# Shaping a minibinder against a DinB family protein

The surface this binder covers, on a DinB family protein from Chloroflexota, is a hydrophobic patch formed by helices and nearby loops, with charged side chains around its rim. The starting design is a helical minibinder of 78 residues.

Target sequence: MREGLLAAFDGLSDELMCEPSIDGWSVKDHLAHIALWDDIRASEVVRISAGHESAWRATGDQDAAYNALAYSLRRGFSLGQVRWELTTSRQRLIDAISSATPRGLDPSRYGEAGLRSSHEAAHAGWIARWRRERGI

Starting binder: SFIEELEKMAKKADTVEELVKAIKVVAKMLKKMQKKGASHEIIYKLQRLLNELVERLFDKIDSDDDDDDDDDRRRFRR

The two are predicted to dock like this:
């Protein structure tokens, strides 16, 4: 749930948001990753609703490679841009859902990315655990 | 208030069709309130409700056995 994600990093300083100490990722990196996958899913809903096939039938190795590349490209975003990306990508997903055809709501049409959020609860859990371990 | 009525409507939505309909109603209201310059509190509540509906929709139509395994720290998850 988005509310749980926002609560997980509430009260962190900007410096701590950008500290890359969650197994090499910062909180900012996690948010950029969530925003990326909301955008990908929004595009998938639009694509499949339009009668086309999923672009995301990737394997675990392909997903890992893509996440690593996207991480390297997006980690240069400012925290302000990442906050904007997070909000804007979710709005795009909502807009796509609001206009989806029955085909675009059929999970059998989707690849392994699926029609779902980017596992925000898992990312929130990793942030919360990191905060407990650091006493922050 | 109209927020409480939207929350009641959202709580009743259960099928995929009902959830999509509720999403459309709440999203339209959010756009209307944003254009009218509604308070930050109203905008926040509508956004929160919309996110909750989207999550419920995904839970309803994506029965993928998502592994809740915390080992995803190795960055193999979307």

All structures and binding outcomes here are computed, and none has been tested by experiment. Each mutant is built from the current lead, the best design so far, and compared with it. Substituted positions always belong to the binder.

## 1. Positions 31, 50 and 76

What follows from K to Y at position 31 (helix 2), L to E at 50 (helix 3) and F to W at 76 (helix 4)? The mutant is predicted to weaken binding. It has no reliable pose, but the original residues show what is at stake: K31 forms a salt bridge with target D95, L50 rests on target I94, and F76 on target A64. Losing the charge pair or placing an acid against a hydrophobic residue could each be costly.

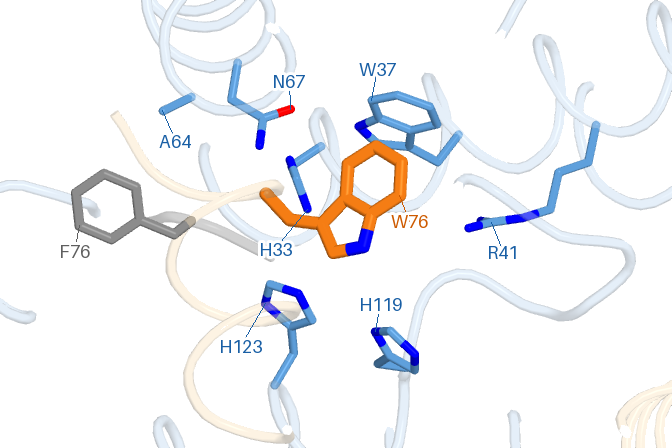
F to W at position 76, overlaid on the earlier pose near target H33, A64 and N67, with the old side chain gray, the new one orange and target residues blue. These views use one predicted model apiece and draw its polar contacts as dashes; some don't hold up in repeat predictions, and the text doesn't count them.

## 2. Position 75

Does R to H at position 75, in helix 4, matter? Predicted binding is about the same. The arginine only grazes target W25 and the histidine finds no stable partner, so little seems to be lost. Binder D67 gains a salt bridge to target R116, but the lead stands.

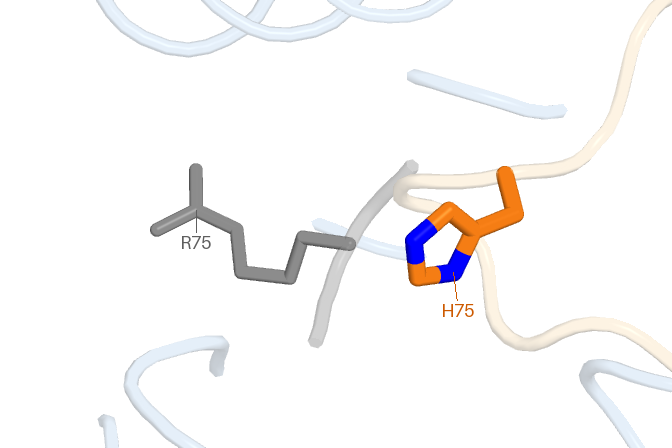
R to H at position 75, with the old binder overlaid on the new pose and no target residue close enough to draw.

## 3. Positions 62 and 70

What about D to L at loop position 62, with D to Y at 70 in helix 4? The pair is predicted to weaken binding, and the pose becomes uncertain. D62 lies against target R116, whereas D70 has no lasting contact. Removing an acid beside an arginine is a plausible cause.

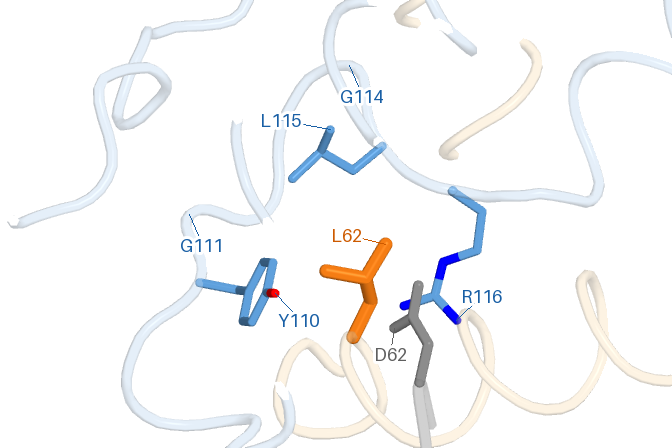
D to L at position 62, near target L115 and R116.

## 4. Positions 23, 50 and 54

How does the binder take I to N at position 23 (helix 2), plus L to V at 50 and V to A at 54 (helix 3)? Binding is predicted to weaken sharply. No trustworthy pose emerges. In the lead, I23 and V54 cover target I97 and L50 covers target I94, so smaller or polar replacements probably leave this patch poorly filled.

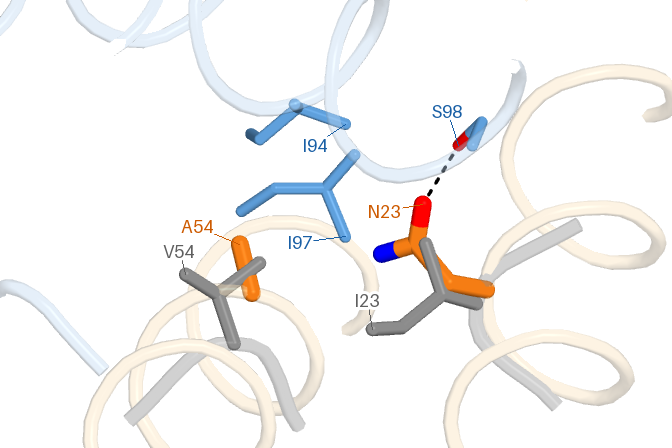
V to A at position 54 and I to N at 23, near target I94, I97 and S98.

## 5. Position 61

Can I to L at position 61, in helix 3, make a difference? It is predicted to strengthen binding, and the mutant becomes the current lead. Isoleucine touches target L105, P107 and L115, while leucine keeps P107 and L115. The contacts do not explain the gain, though leucine generally suits a helix better.

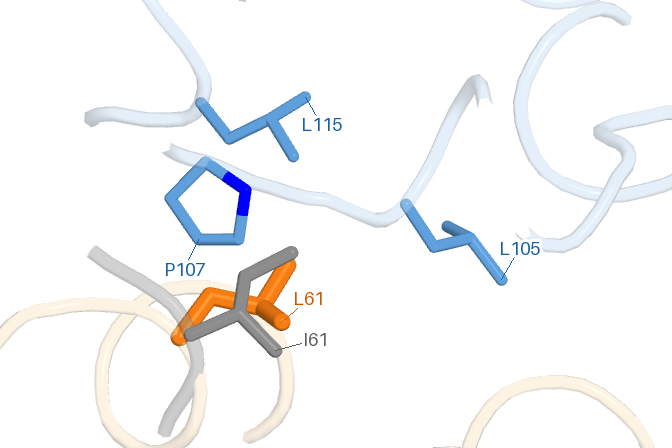
I to L at position 61, beside target L105, P107 and L115.

## 6. Positions 61, 76 and 77

What if L to I at position 61 is combined with F to P at 76 and R to M at 77, both in helix 4? Weaker binding is predicted. Position 61 keeps its partners, but proline loses the light contacts of F76. M77 trades a backbone hydrogen bond with target N67 for one with target H33, and lies against target W25. Undoing the previous gain may contribute, as may proline's tendency to break helices.

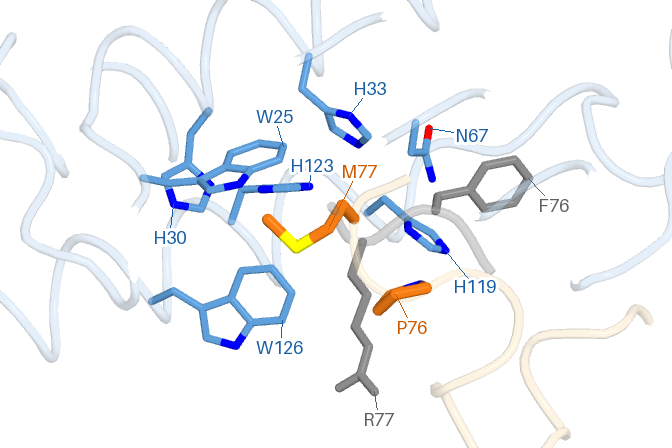
R to M at position 77 and F to P at 76, near target W25, H33 and N67.

## 7. Positions 66 and 76

Where do D to L at loop position 66 and F to N at 76 take the design? They are predicted to weaken binding. The salt bridge from D66 to target R116 disappears, and binder F58 also loses R116 as the pose shifts. Position 76 makes only glancing contacts before and after, which makes the lost bridge the likelier cause.

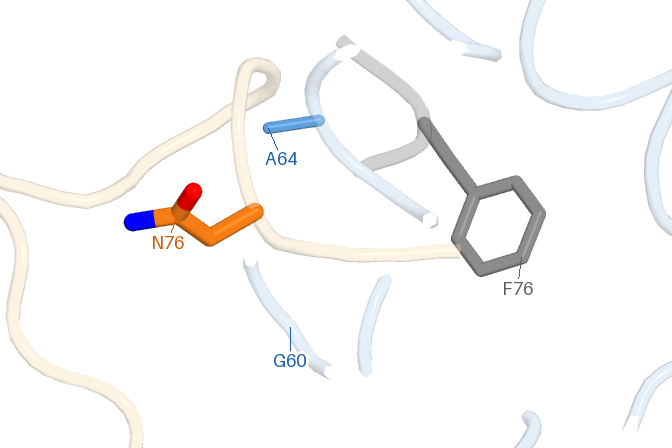
F to N at position 76, near target G60 and A64, with the old binder overlaid on the new pose.

## 8. Positions 24, 55 and 75

What comes of K to R at position 24 (helix 2), E to D at 55 (helix 3) and R to E at 75? Together they are predicted to strengthen binding, and all three enter the current lead. R24 keeps the contact with target S98 and adds hydrogen bonds to the backbone of target S98 and A100, a job that suits arginine's several donors. D55 preserves the hydrogen bond to target M1's backbone, and E75 leaves the edge of target N67 for H119. The pose also moves, so the credit cannot be divided.

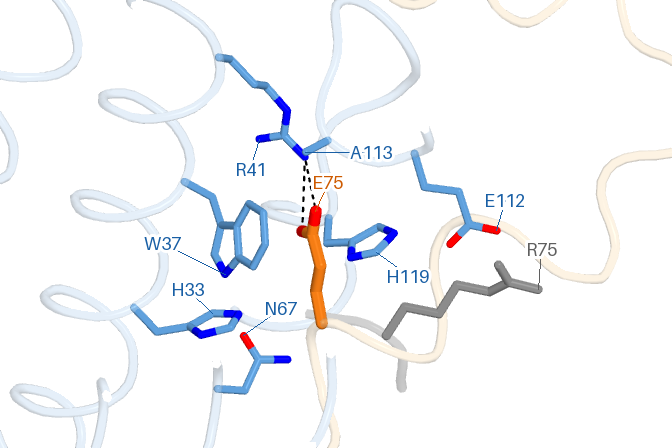
R to E at position 75, near target N67, E112 and H119, with the old binder overlaid on the new pose.

## 9. Positions 57, 58 and 59

How does helix 3 respond to L to I at position 57, F to H at 58 and D to E at 59? The model predicts weaker binding. F58 spans target L93, I97 and L115, but the smaller, more polar histidine retains only L115. I57 merely brushes target I97, binder I23 loses it, and E59 gives up a faint contact with target M1. In the shifted pose, binder R73 and R78 reach target W126 and W37, apparently without making up for the thinner hydrophobic packing.

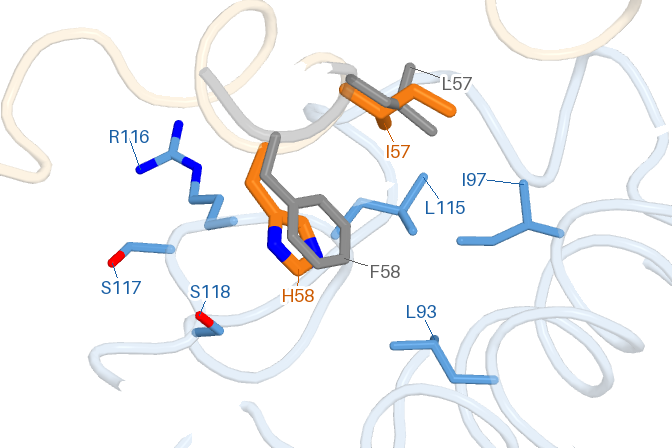
F to H at position 58 and L to I at 57, near target L93, I97 and L115.

## 10. Position 76

What does F to N at position 76 do alone? Predicted binding is essentially unchanged, and the lead stays. The ring now lies on target H123 and W126, while asparagine holds no contact, so this packing appears dispensable.

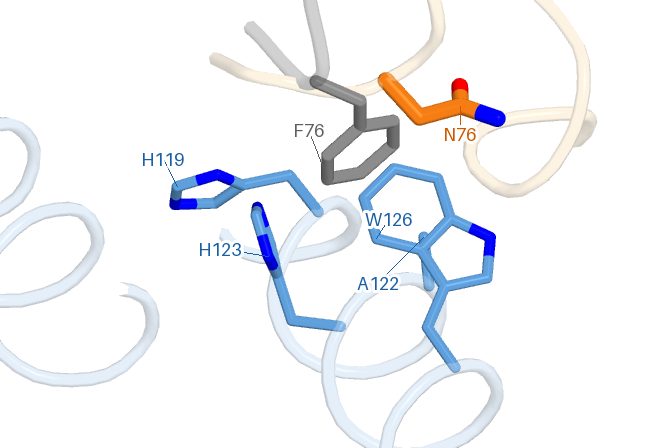
F to N at position 76, near target H123 and W126.

## 11. Positions 61, 62 and 77

How do L to E at position 61, D to V at 62 and R to E at 77 fare? They are predicted to weaken binding greatly. E61 keeps target P107 but loses L115, and valine cannot reproduce the hydrogen bonds from D62 to target S117. Position 77 stays peripheral, and binder E75 picks up target H33. A charge at a hydrophobic site and the lost hydrogen bonds probably both hurt.

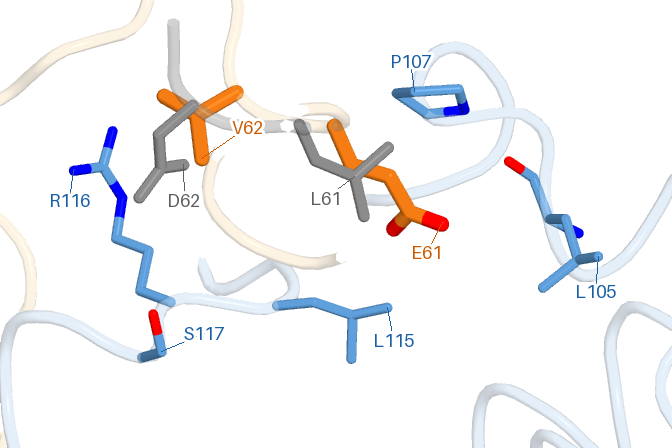
L to E at position 61 and D to V at 62, near target P107, L115 and S117.

## 12. Positions 51 and 52

What happens with N to D at position 51 and E to R at 52, both in helix 3? This mutant is predicted to strengthen binding and takes over as the current lead. Position 51 stays against target R2, and its hydrogen bond to target R90 becomes a salt bridge. R52 pairs with target E3, where the glutamate had no stable contact. Matching these charges seems to outweigh a shift that brings binder E75 near the acidic target D63.

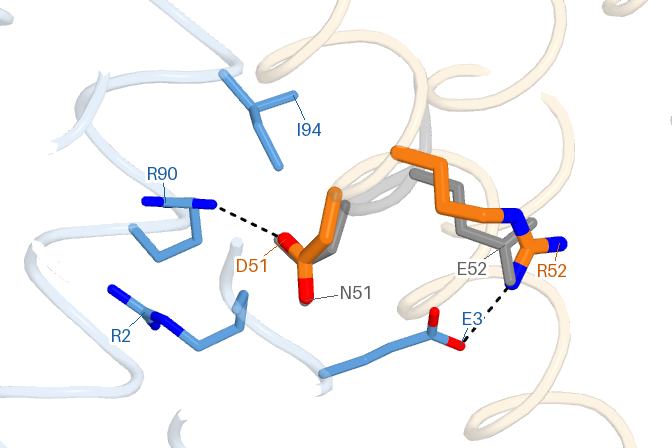
N to D at position 51 and E to R at 52, near target R2, E3 and R90.

## 13. Positions 66, 75 and 78

Do D to Y at position 66, E to N at 75 and R to S at the terminal position 78 alter the picture? Predicted binding holds about level, so none is kept. Position 66 now has no firm contact with either side chain, and S78 only skims target A64. With the pose shifted, N75 escapes the like-charge pairing with target D63 and E112, to no evident benefit.

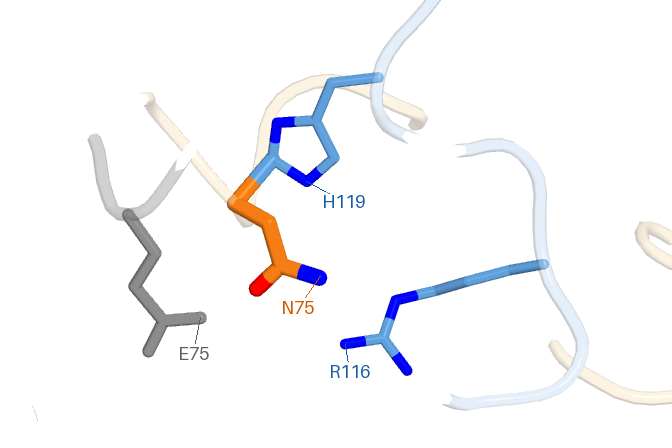
E to N at position 75, near target R116 and H119, with the old binder overlaid on the new pose.

## 14. Positions 47 and 51

What is the effect of Q to V at position 47 and D to T at 51, both in helix 3? Binding is predicted to weaken substantially. Neutral T51 still touches target R2 but loses the salt bridge to target R90, and V47 drops light contacts with target R90, Q91 and I94. The binder shifts, and its R52 no longer packs against target E3. The result suggests that this charged cluster matters, although position 47 may share the blame.

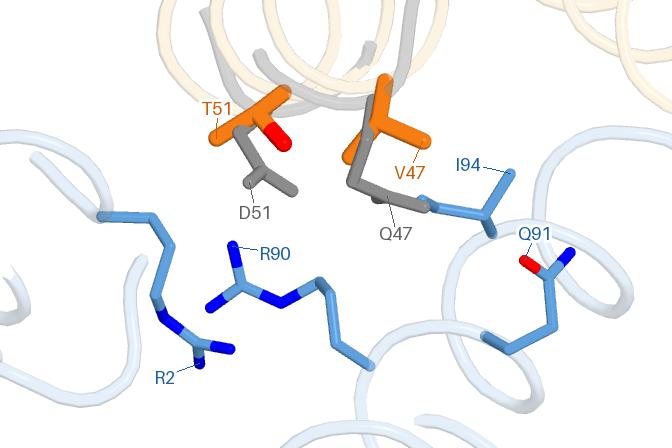
D to T at position 51 and Q to V at 47, near target R2, R90 and I94.

## 15. Positions 54, 73 and 76

How about V to I at position 54, with R to I at 73 and F to Q at 76 in helix 4? The combination is predicted to weaken binding. I54 adds target I94 to its contact with I97, I73 reaches target W126, and Q76 loses only faint contacts. However, the pose moves and binder R52 loses its packing on target E3. Extra bulk may disturb the fit, though no substitution is isolated here.

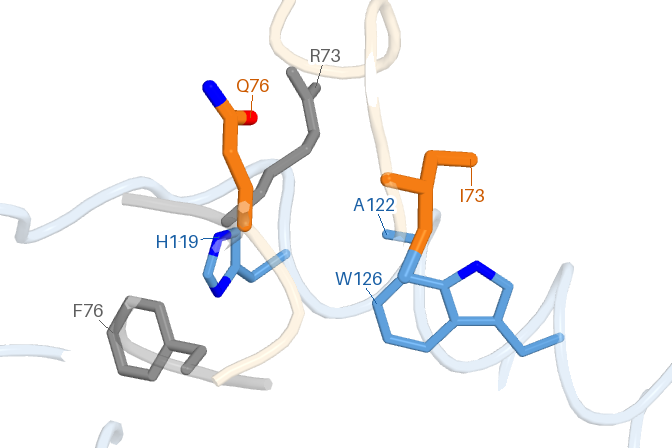
F to Q at position 76 and R to I at 73, near target H119, A122 and W126, with the old binder overlaid on the new pose.

## 16. Position 24

What does R to Y at position 24 bring? On its own, it is predicted to weaken binding. Tyrosine still lies against target S98, but the hydrogen bonds to the backbone of target S98 and A100 vanish and the pose shifts. Arginine's value here therefore seems to come from those bonds.

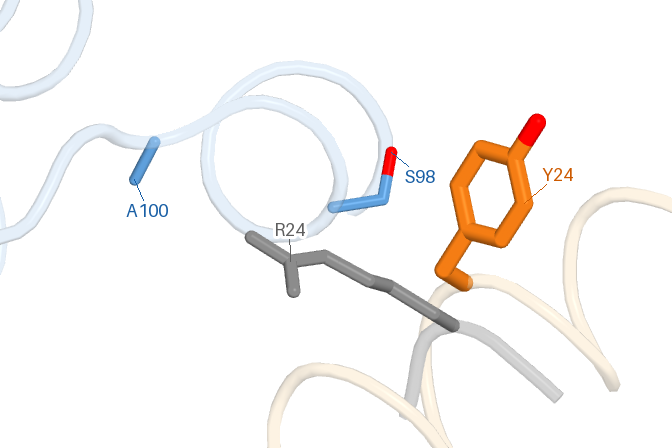
R to Y at position 24, beside target S98 and A100.

## 17. Position 2

Does F to M at position 2, in helix 1, register? Predicted binding hardly moves, and the lead is retained. Neither side chain engages the target. Binder E75 moves away from target D63, again without a clear gain.

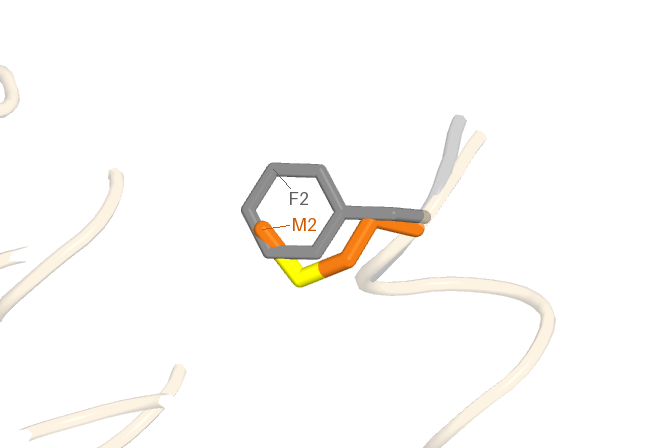
F to M at position 2, with no target residue near enough to show.

## What this target wants from a binder

The best design is mutant 12, which carries R24, D51, R52, D55, L61 and E75. It has a confidently modelled interface and is predicted to bind far more strongly than the start.

Final binder: SFIEELEKMAKKADTVEELVKAIRVVAKMLKKMQKKGASHEIIYKLQRLLDRLVDRLFDKLDSDDDDDDDDDRREFRR

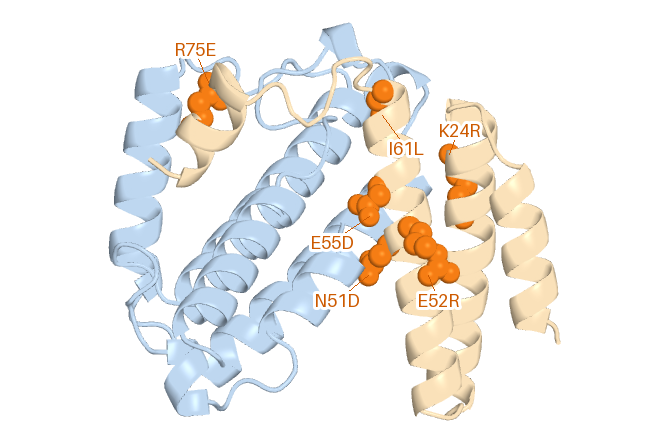
The final complex, with the target pale blue, the binder pale orange and the side chains that differ from the start as orange spheres.

The predictions favor a well-filled hydrophobic center. Binder I23, L50, V54 and L57 cover target I94 and I97, and F58 spans target L93, I97 and L115. Beside them, binder V20 meets target L105, and leucine is preferred to isoleucine at position 61, against target P107 and L115.

Around the rim, they favor complementary polar groups: binder R24 for the backbone of target S98 and A100, K31 for target D95, D51 for target R90, R52 for target E3, and D62 for target R116 and S117. Most of these were tested only in combination, so their individual weights are uncertain.

Binder positions 2, 75 and 76 tolerate the single substitutions tried and seem to contribute little. The changes to avoid, judging by the predictions, are shrinking the central hydrophobic residues, making them polar or charged, and stripping the rim of its salt bridges and hydrogen bonds.